The starting design was an antibody Fv, modelled against acylphosphatase from Rhodococcus jostii, where it sat on a patch made mostly of strand residues. All structures and binding effects described here were computed, and none was measured.

Target sequence: MERMTAWVHGFVQGVGFRWWTRARALELGLVGYAANQKDGRVLVIAEGPRDKLETLLTLLRSGDTPGAVDLVVEQWDSARGDLTGFVER

Starting design: VH: EVQLVQSGAEVKKPGESLKISCKGSGYDSTKTLIGWVRQMPGKGLEWMGMIFPKKGLTRYSPSFQGQVTISADKSITTAYLQWSSLKASDTAMYYCARRLLGNGLSPFDPWGQGTLVTVSS VL: DIVMTQTPLSSPVTLGQPASISCRSSQSLLYYEGHYALSWLQQRPGQPPRLLIYKASTRASGVPDRFSGSGAGTDFTLKISRVEAEDVGVYYCMQGLNMTFTFGGGTKVEIK

Binder residues are marked HC (heavy chain) or LC (light chain) and numbered sequentially along each chain. Unmarked residues belong to the target.

Target F11 was surrounded by HC L33, HC M50, HC F52, HC L57 and LC M99. Target D70 formed a salt bridge with HC R99 and hydrogen bonds with the CDR-H3 backbone, while HC L101 lay against it. The light chain also covered H9, R41, L71 and V73. Each variant was built on the best design so far, the incumbent, and compared with it.

## Variant 1: LC Y31→S

Predicted binding to the target improved after LC Y31→S. In CDR-L1, the tyrosine had hydrogen-bonded to H9 and rested against H9 and L71. Serine only grazed L71, and HC G104 lost one of its bonds to D70. These losses do not explain the gain, though the large ring may have been awkward to accommodate. This variant became the incumbent.

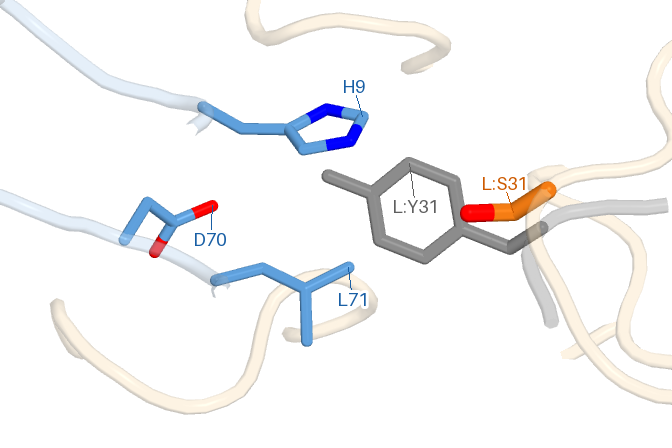
LC Y31→S is shown with the old side chain in gray, the new one in orange, and target H9, D70 and L71 in blue. The close-ups each come from a single predicted structure, whose polar contacts are dashed; some don't hold up in repeat predictions, and the text doesn't count them.

## Variant 2: HC L57→I

With HC L57→I, the modelled association deteriorated. This CDR-H2 position still touched F11 and G67, but its neighbours changed: HC F52 left F11, and HC R59 traded its hydrogen bond to G10 for contact with F11. Isoleucine branches closer to the backbone than leucine, which may have disturbed the arrangement around the ring. Leucine stayed.

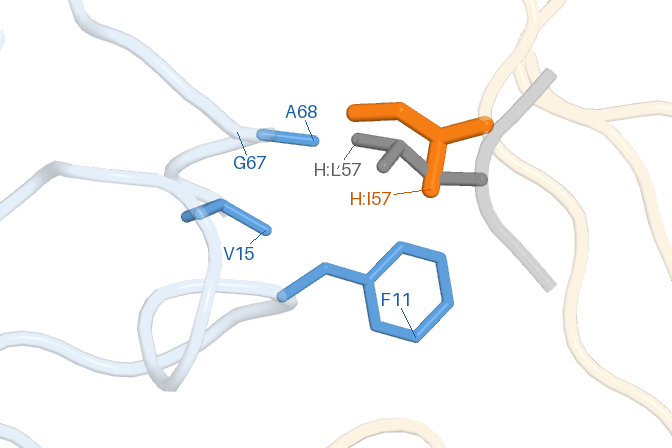
HC L57→I is shown with target F11, V15, G67 and A68.

## Variant 3: HC R59→N

After HC R59→N, predicted affinity held about steady. The CDR-H2 arginine had hydrogen-bonded to the G10 backbone, whereas asparagine leaned on F11. HC G104 also regained its second bond to D70. The G10 bond therefore looked replaceable, but the exchange offered no advantage and was not kept.

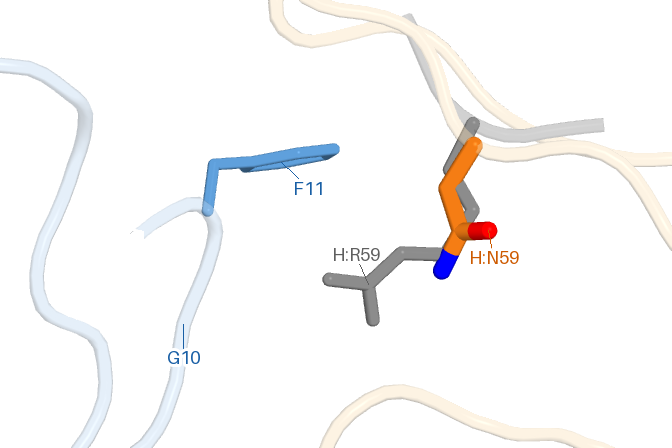
HC R59→N is shown with target G10 and F11.

## Variant 4: LC M99→G

LC M99→G was predicted to weaken affinity for the target. From CDR-L3, methionine had reached G10, F11 and D70, spanning both centres of the interface. Glycine made no lasting contact, HC F52 came away from F11, and LC N98 lost its bond to H9. Removing the side chain probably left a gap in the packing, and the incumbent stood.

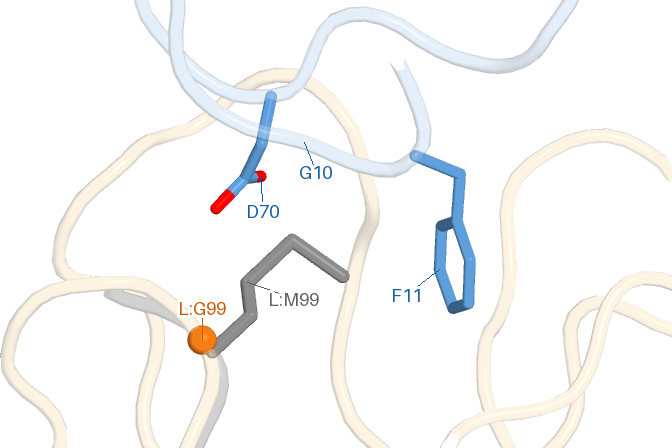
LC M99→G is shown with target G10, F11 and D70.

## Variant 5: LC M99→S

Computed binding was reduced after LC M99→S. Serine formed a hydrogen bond to D70 but gave up methionine's packing against G10, F11 and D70. Together with the glycine result, this suggested that the site needed a long nonpolar side chain more than another polar bond. Methionine was retained.

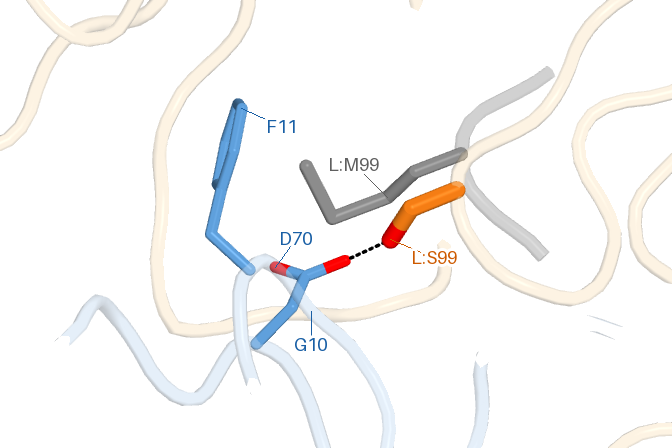
LC M99→S is shown beside target G10, F11 and D70.

## Variant 6: HC G104→R

With HC G104→R, the association seemed to hold in the model. The CDR-H3 glycine had shared a backbone-to-backbone hydrogen bond with D70. Arginine found no stable partner on the target despite its positive charge, and HC L101 slipped off A68. Neither lost contact appeared essential, and the incumbent remained.

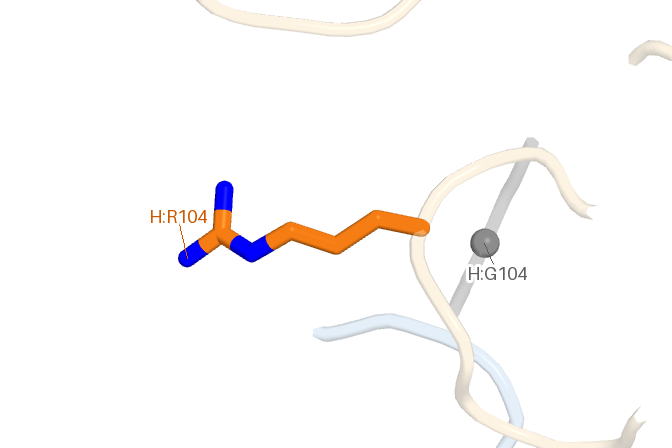
HC G104→R is shown with the old binder laid onto the new pose and no target residue close enough to draw.

## Variant 7: HC T58→R

Following HC T58→R, expected affinity stayed about level. Threonine and arginine alike only brushed F11, so this CDR-H2 side chain probably contributed little directly. Elsewhere, LC N98 gained contacts with H9, R41 and the D39 backbone, while HC L101 left A68. The mutation was not carried forward.

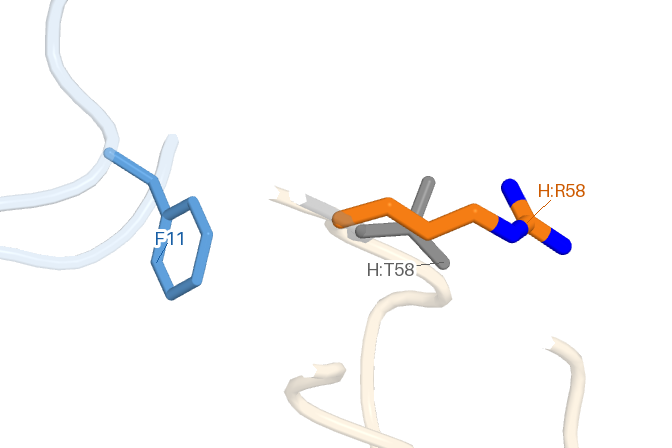
HC T58→R is shown with target F11.

## Variant 8: HC L57→M

HC L57→M left predicted affinity much as it was. Methionine preserved the contacts with F11 and G67 and extended to V15 in a target loop. That gain may have been offset by losses, including HC M50 against F11 and the bond from HC K55 to the T65 backbone. The incumbent kept its leucine.

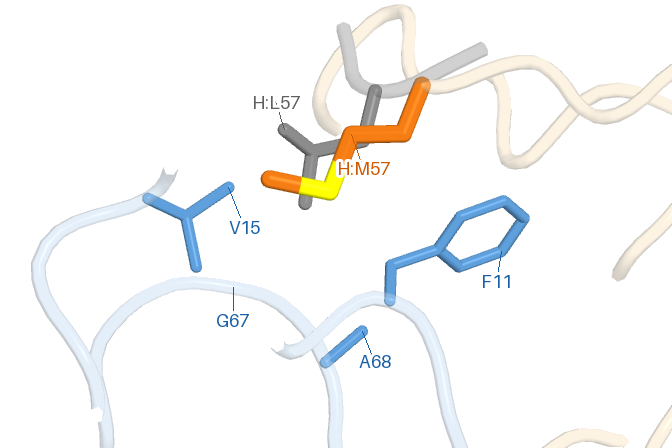
HC L57→M is shown with target F11, V15, G67 and A68.

## Variant 9: LC Y32→M

Modelled binding was essentially unchanged after LC Y32→M. The CDR-L1 tyrosine had rested on V73, and methionine reached both V73 and W7. LC E33 moved against L71, while HC R59 replaced HC F52 among the contacts of F11. A flexible hydrophobic chain seemed an adequate substitute for the ring, but it was not adopted.

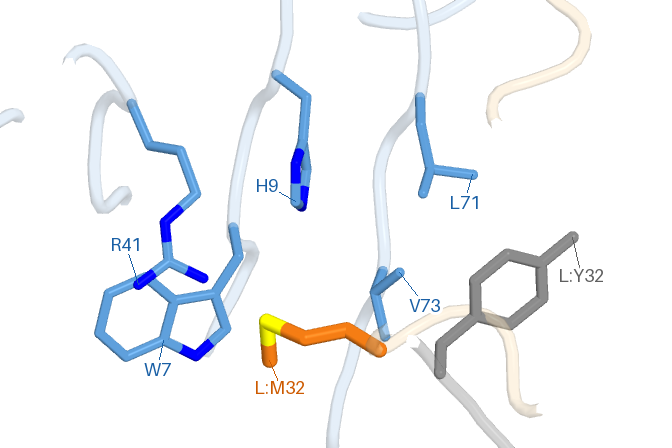
LC Y32→M is shown with target W7, H9, R41, L71 and V73.

## Variant 10: HC G104→M

With HC G104→M, the computed association appeared to hold. Glycine had offered only its backbone to D70. Methionine still bonded to D70 through its backbone and added packing against H9 and L71, while HC N103 and LC N98 gained hydrogen bonds. The contacts do not explain why this fuller interface brought no benefit. Glycine stayed.

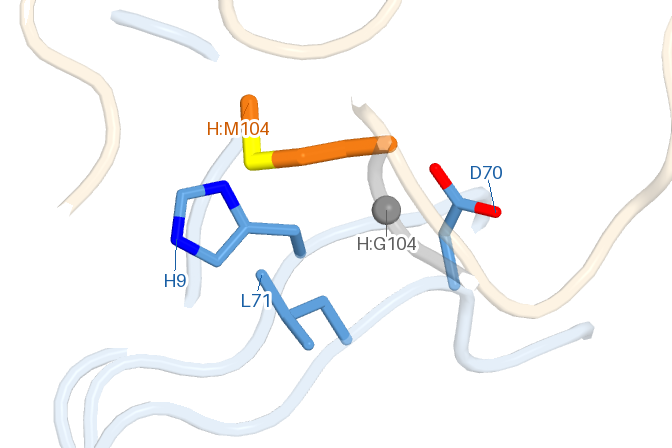
HC G104→M is shown with target H9, D70 and L71.

## Variant 11: HC L101→H

As a result of HC L101→H, predicted affinity decreased sharply. Histidine kept this CDR-H3 position against A68 and D70 and even added a hydrogen bond to the V69 backbone. However, HC K55 lost its bond to T65, HC G104 its bond to D70, and LC Y32 its contact with V73. A flat polar ring may have fitted poorly enough here to unsettle both chains. The mutation was dropped.

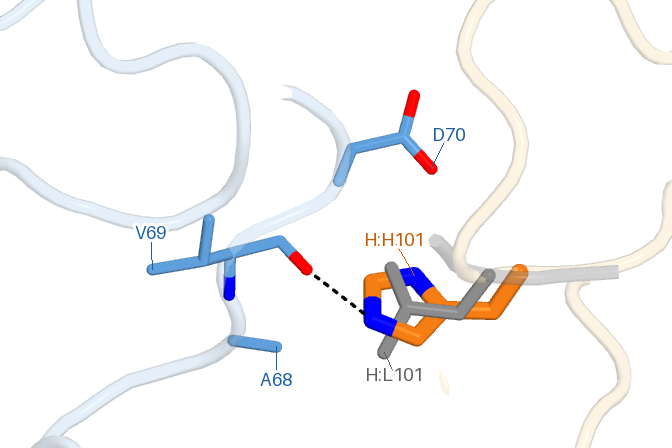
HC L101→H is shown with target A68, V69 and D70.

## Variant 12: LC E33→N

LC E33→N slightly improved predicted affinity for the target. Neither residue at this CDR-L1 position touched the target consistently, so the contacts offer no explanation. Removing a negative charge may have helped near a site that included the acidic D39 and D70. The variant became the incumbent, carrying LC S31 and LC N33.

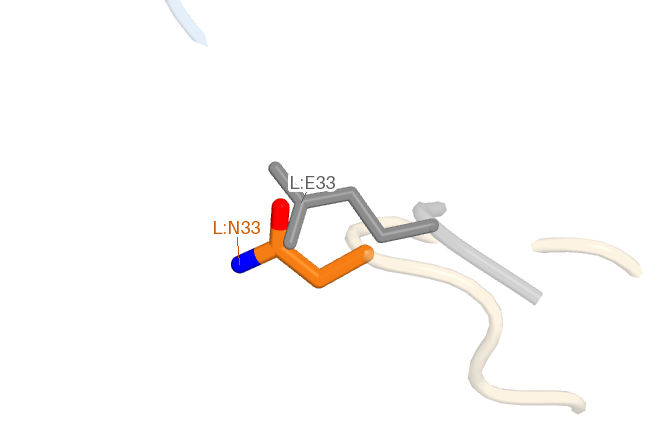
LC E33→N is shown with no target residue close enough to draw.

## Variant 13: HC R59→L

Computed binding was greatly reduced after HC R59→L. Leucine exchanged arginine's bond to the G10 backbone for contact with F11, and HC G104 lost its backbone bond to D70. Asparagine had made the same exchange without penalty, so the missing G10 bond alone could not account for the drop. The position may instead have preferred a polar side chain. Arginine was retained.

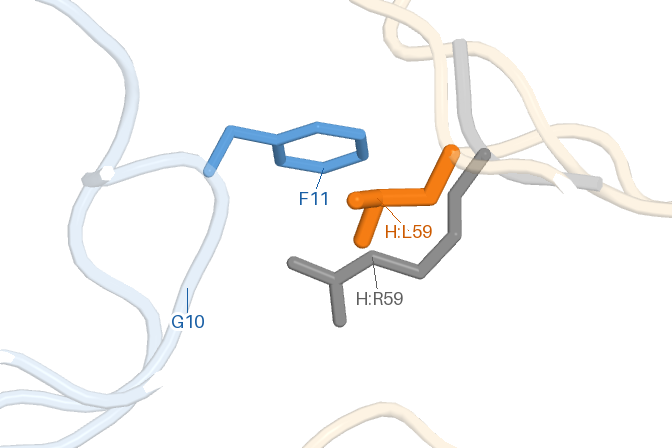
HC R59→L is shown with target G10 and F11.

## Variant 14: HC L57→F

With HC L57→F, the modelled association stayed about the same. Phenylalanine added V15 and A68 to leucine's contacts with F11 and G67, while HC M50 lost touch with F11. As with methionine, extra reach seemed to come at a neighbour's expense. Tolerance of this ring suggested that isoleucine's problem had been shape rather than size. The incumbent stood.

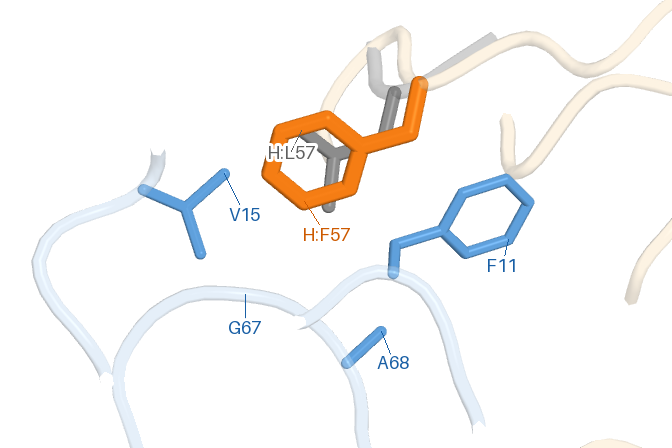
HC L57→F is shown with target F11, V15, G67 and A68.

## Variant 15: LC Y32→T

As a result of LC Y32→T, expected affinity decreased. In this incumbent, tyrosine had covered L71 and V73. Threonine touched W7 and V73 and hydrogen-bonded to H9 and R41, while LC N33 took up contact with L71 and HC F52 left F11. Polar groups must shed water to pair up, so the new bonds may not have repaid the loss of bulk, which methionine had largely preserved. Tyrosine stayed.

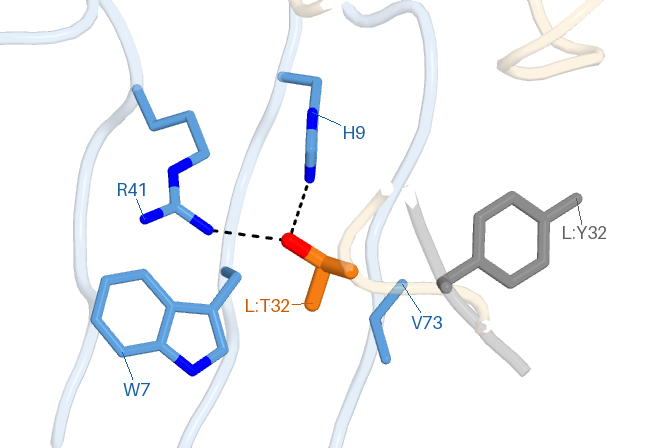
LC Y32→T is shown with target W7, H9, R41 and V73, with the old binder laid onto the new pose.

## Variant 16: LC N98→G

LC N98→G weakened affinity in the prediction. The CDR-L3 asparagine had hydrogen-bonded to H9 and lain against R41, whereas glycine only skimmed H9 and D70. HC M50 also lost F11, and HC K55 its bond to T65. The amide side chain probably helped to seat the binder, and it was retained.

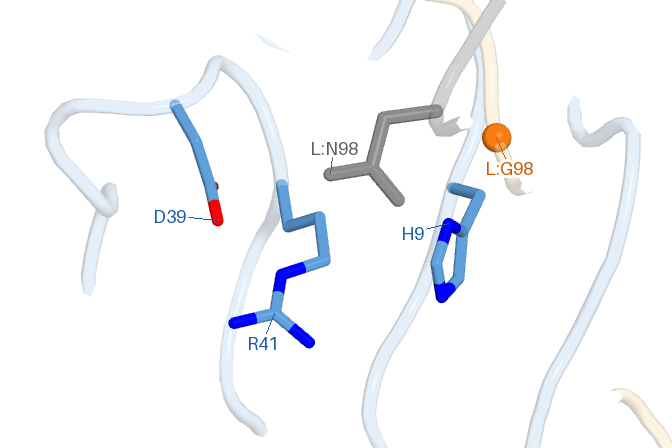
LC N98→G is shown with target H9, D39 and R41.

## Variant 17: HC L101→K

Predicted binding fell steeply after HC L101→K. Leucine's packing against A68 and D70 gave way to glancing contact with A68, V69 and D70, and lysine formed no salt bridge. HC G104 lost its bond to D70, and LC Y32 left L71. Like the histidine result, this pointed to a need for nonpolar packing, even beside an aspartate. The incumbent remained.

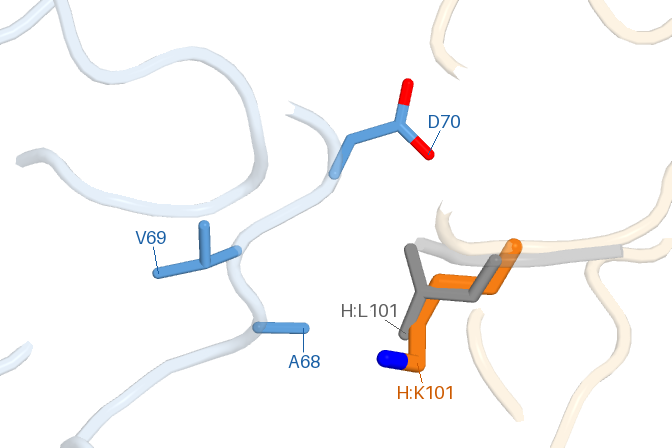
HC L101→K is shown with target A68, V69 and D70.

## Variant 18: LC S31→L

With LC S31→L, the modelled association improved slightly. Leucine settled against L71, which serine had hardly reached, although HC G104 lost its backbone bond to D70. A medium-sized aliphatic side chain may have recovered hydrophobic contact without the awkward fit suspected for tyrosine. The mutation was kept.

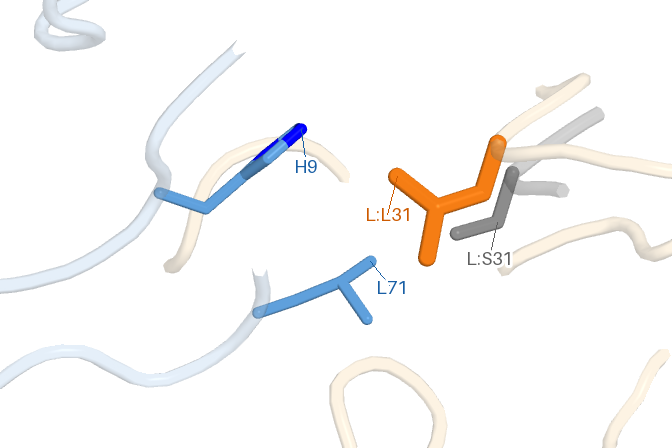
LC S31→L is shown with target H9 and L71.

## The final design and what the target favored

The best design overall was variant 18: VH: EVQLVQSGAEVKKPGESLKISCKGSGYDSTKTLIGWVRQMPGKGLEWMGMIFPKKGLTRYSPSFQGQVTISADKSITTAYLQWSSLKASDTAMYYCARRLLGNGLSPFDPWGQGTLVTVSS VL: DIVMTQTPLSSPVTLGQPASISCRSSQSLLLYNGHYALSWLQQRPGQPPRLLIYKASTRASGVPDRFSGSGAGTDFTLKISRVEAEDVGVYYCMQGLNMTFTFGGGTKVEIK

It differed from the start by LC Y31→L, reached through serine, and LC E33→N, both in CDR-L1. Its predicted binding was far better than that of the starting design, and its interface was modelled with confidence.

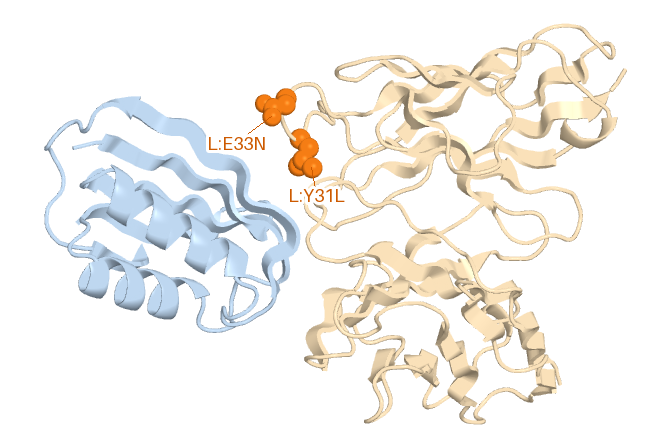
The final complex is shown with the target in pale blue, the binder in pale orange, and the side chains that differ from the start as orange spheres.

The predictions favored a hydrophobic enclosure for target F11, built from HC L33, HC M50, HC F52, HC L57 and LC M99. Target D70 was held by the HC R99 salt bridge and the backbones of HC G102 and HC N103. Around these centres, the models preferred nonpolar leucine at HC 101, long methionine at LC 99, a polar residue at HC 59, and asparagine at LC 98 to meet H9. Toward L71 and V73, they favored leucine at LC 31 and a sizeable side chain such as tyrosine or methionine at LC 32, with a slight preference for neutral asparagine over glutamate at LC 33. HC 58 and HC 104 tolerated the replacements tried, and HC 57 accepted methionine or phenylalanine.

The predictions argued most strongly against histidine or lysine at HC 101 and leucine at HC 59. They also disfavored shrinking LC 98 or LC 99, keeping tyrosine at LC 31, and placing the β-branched isoleucine at HC 57 or threonine at LC 32. Where a polar replacement gained hydrogen bonds at HC 101, LC 99 or LC 32, the models still preferred the well-packed side chain it had displaced.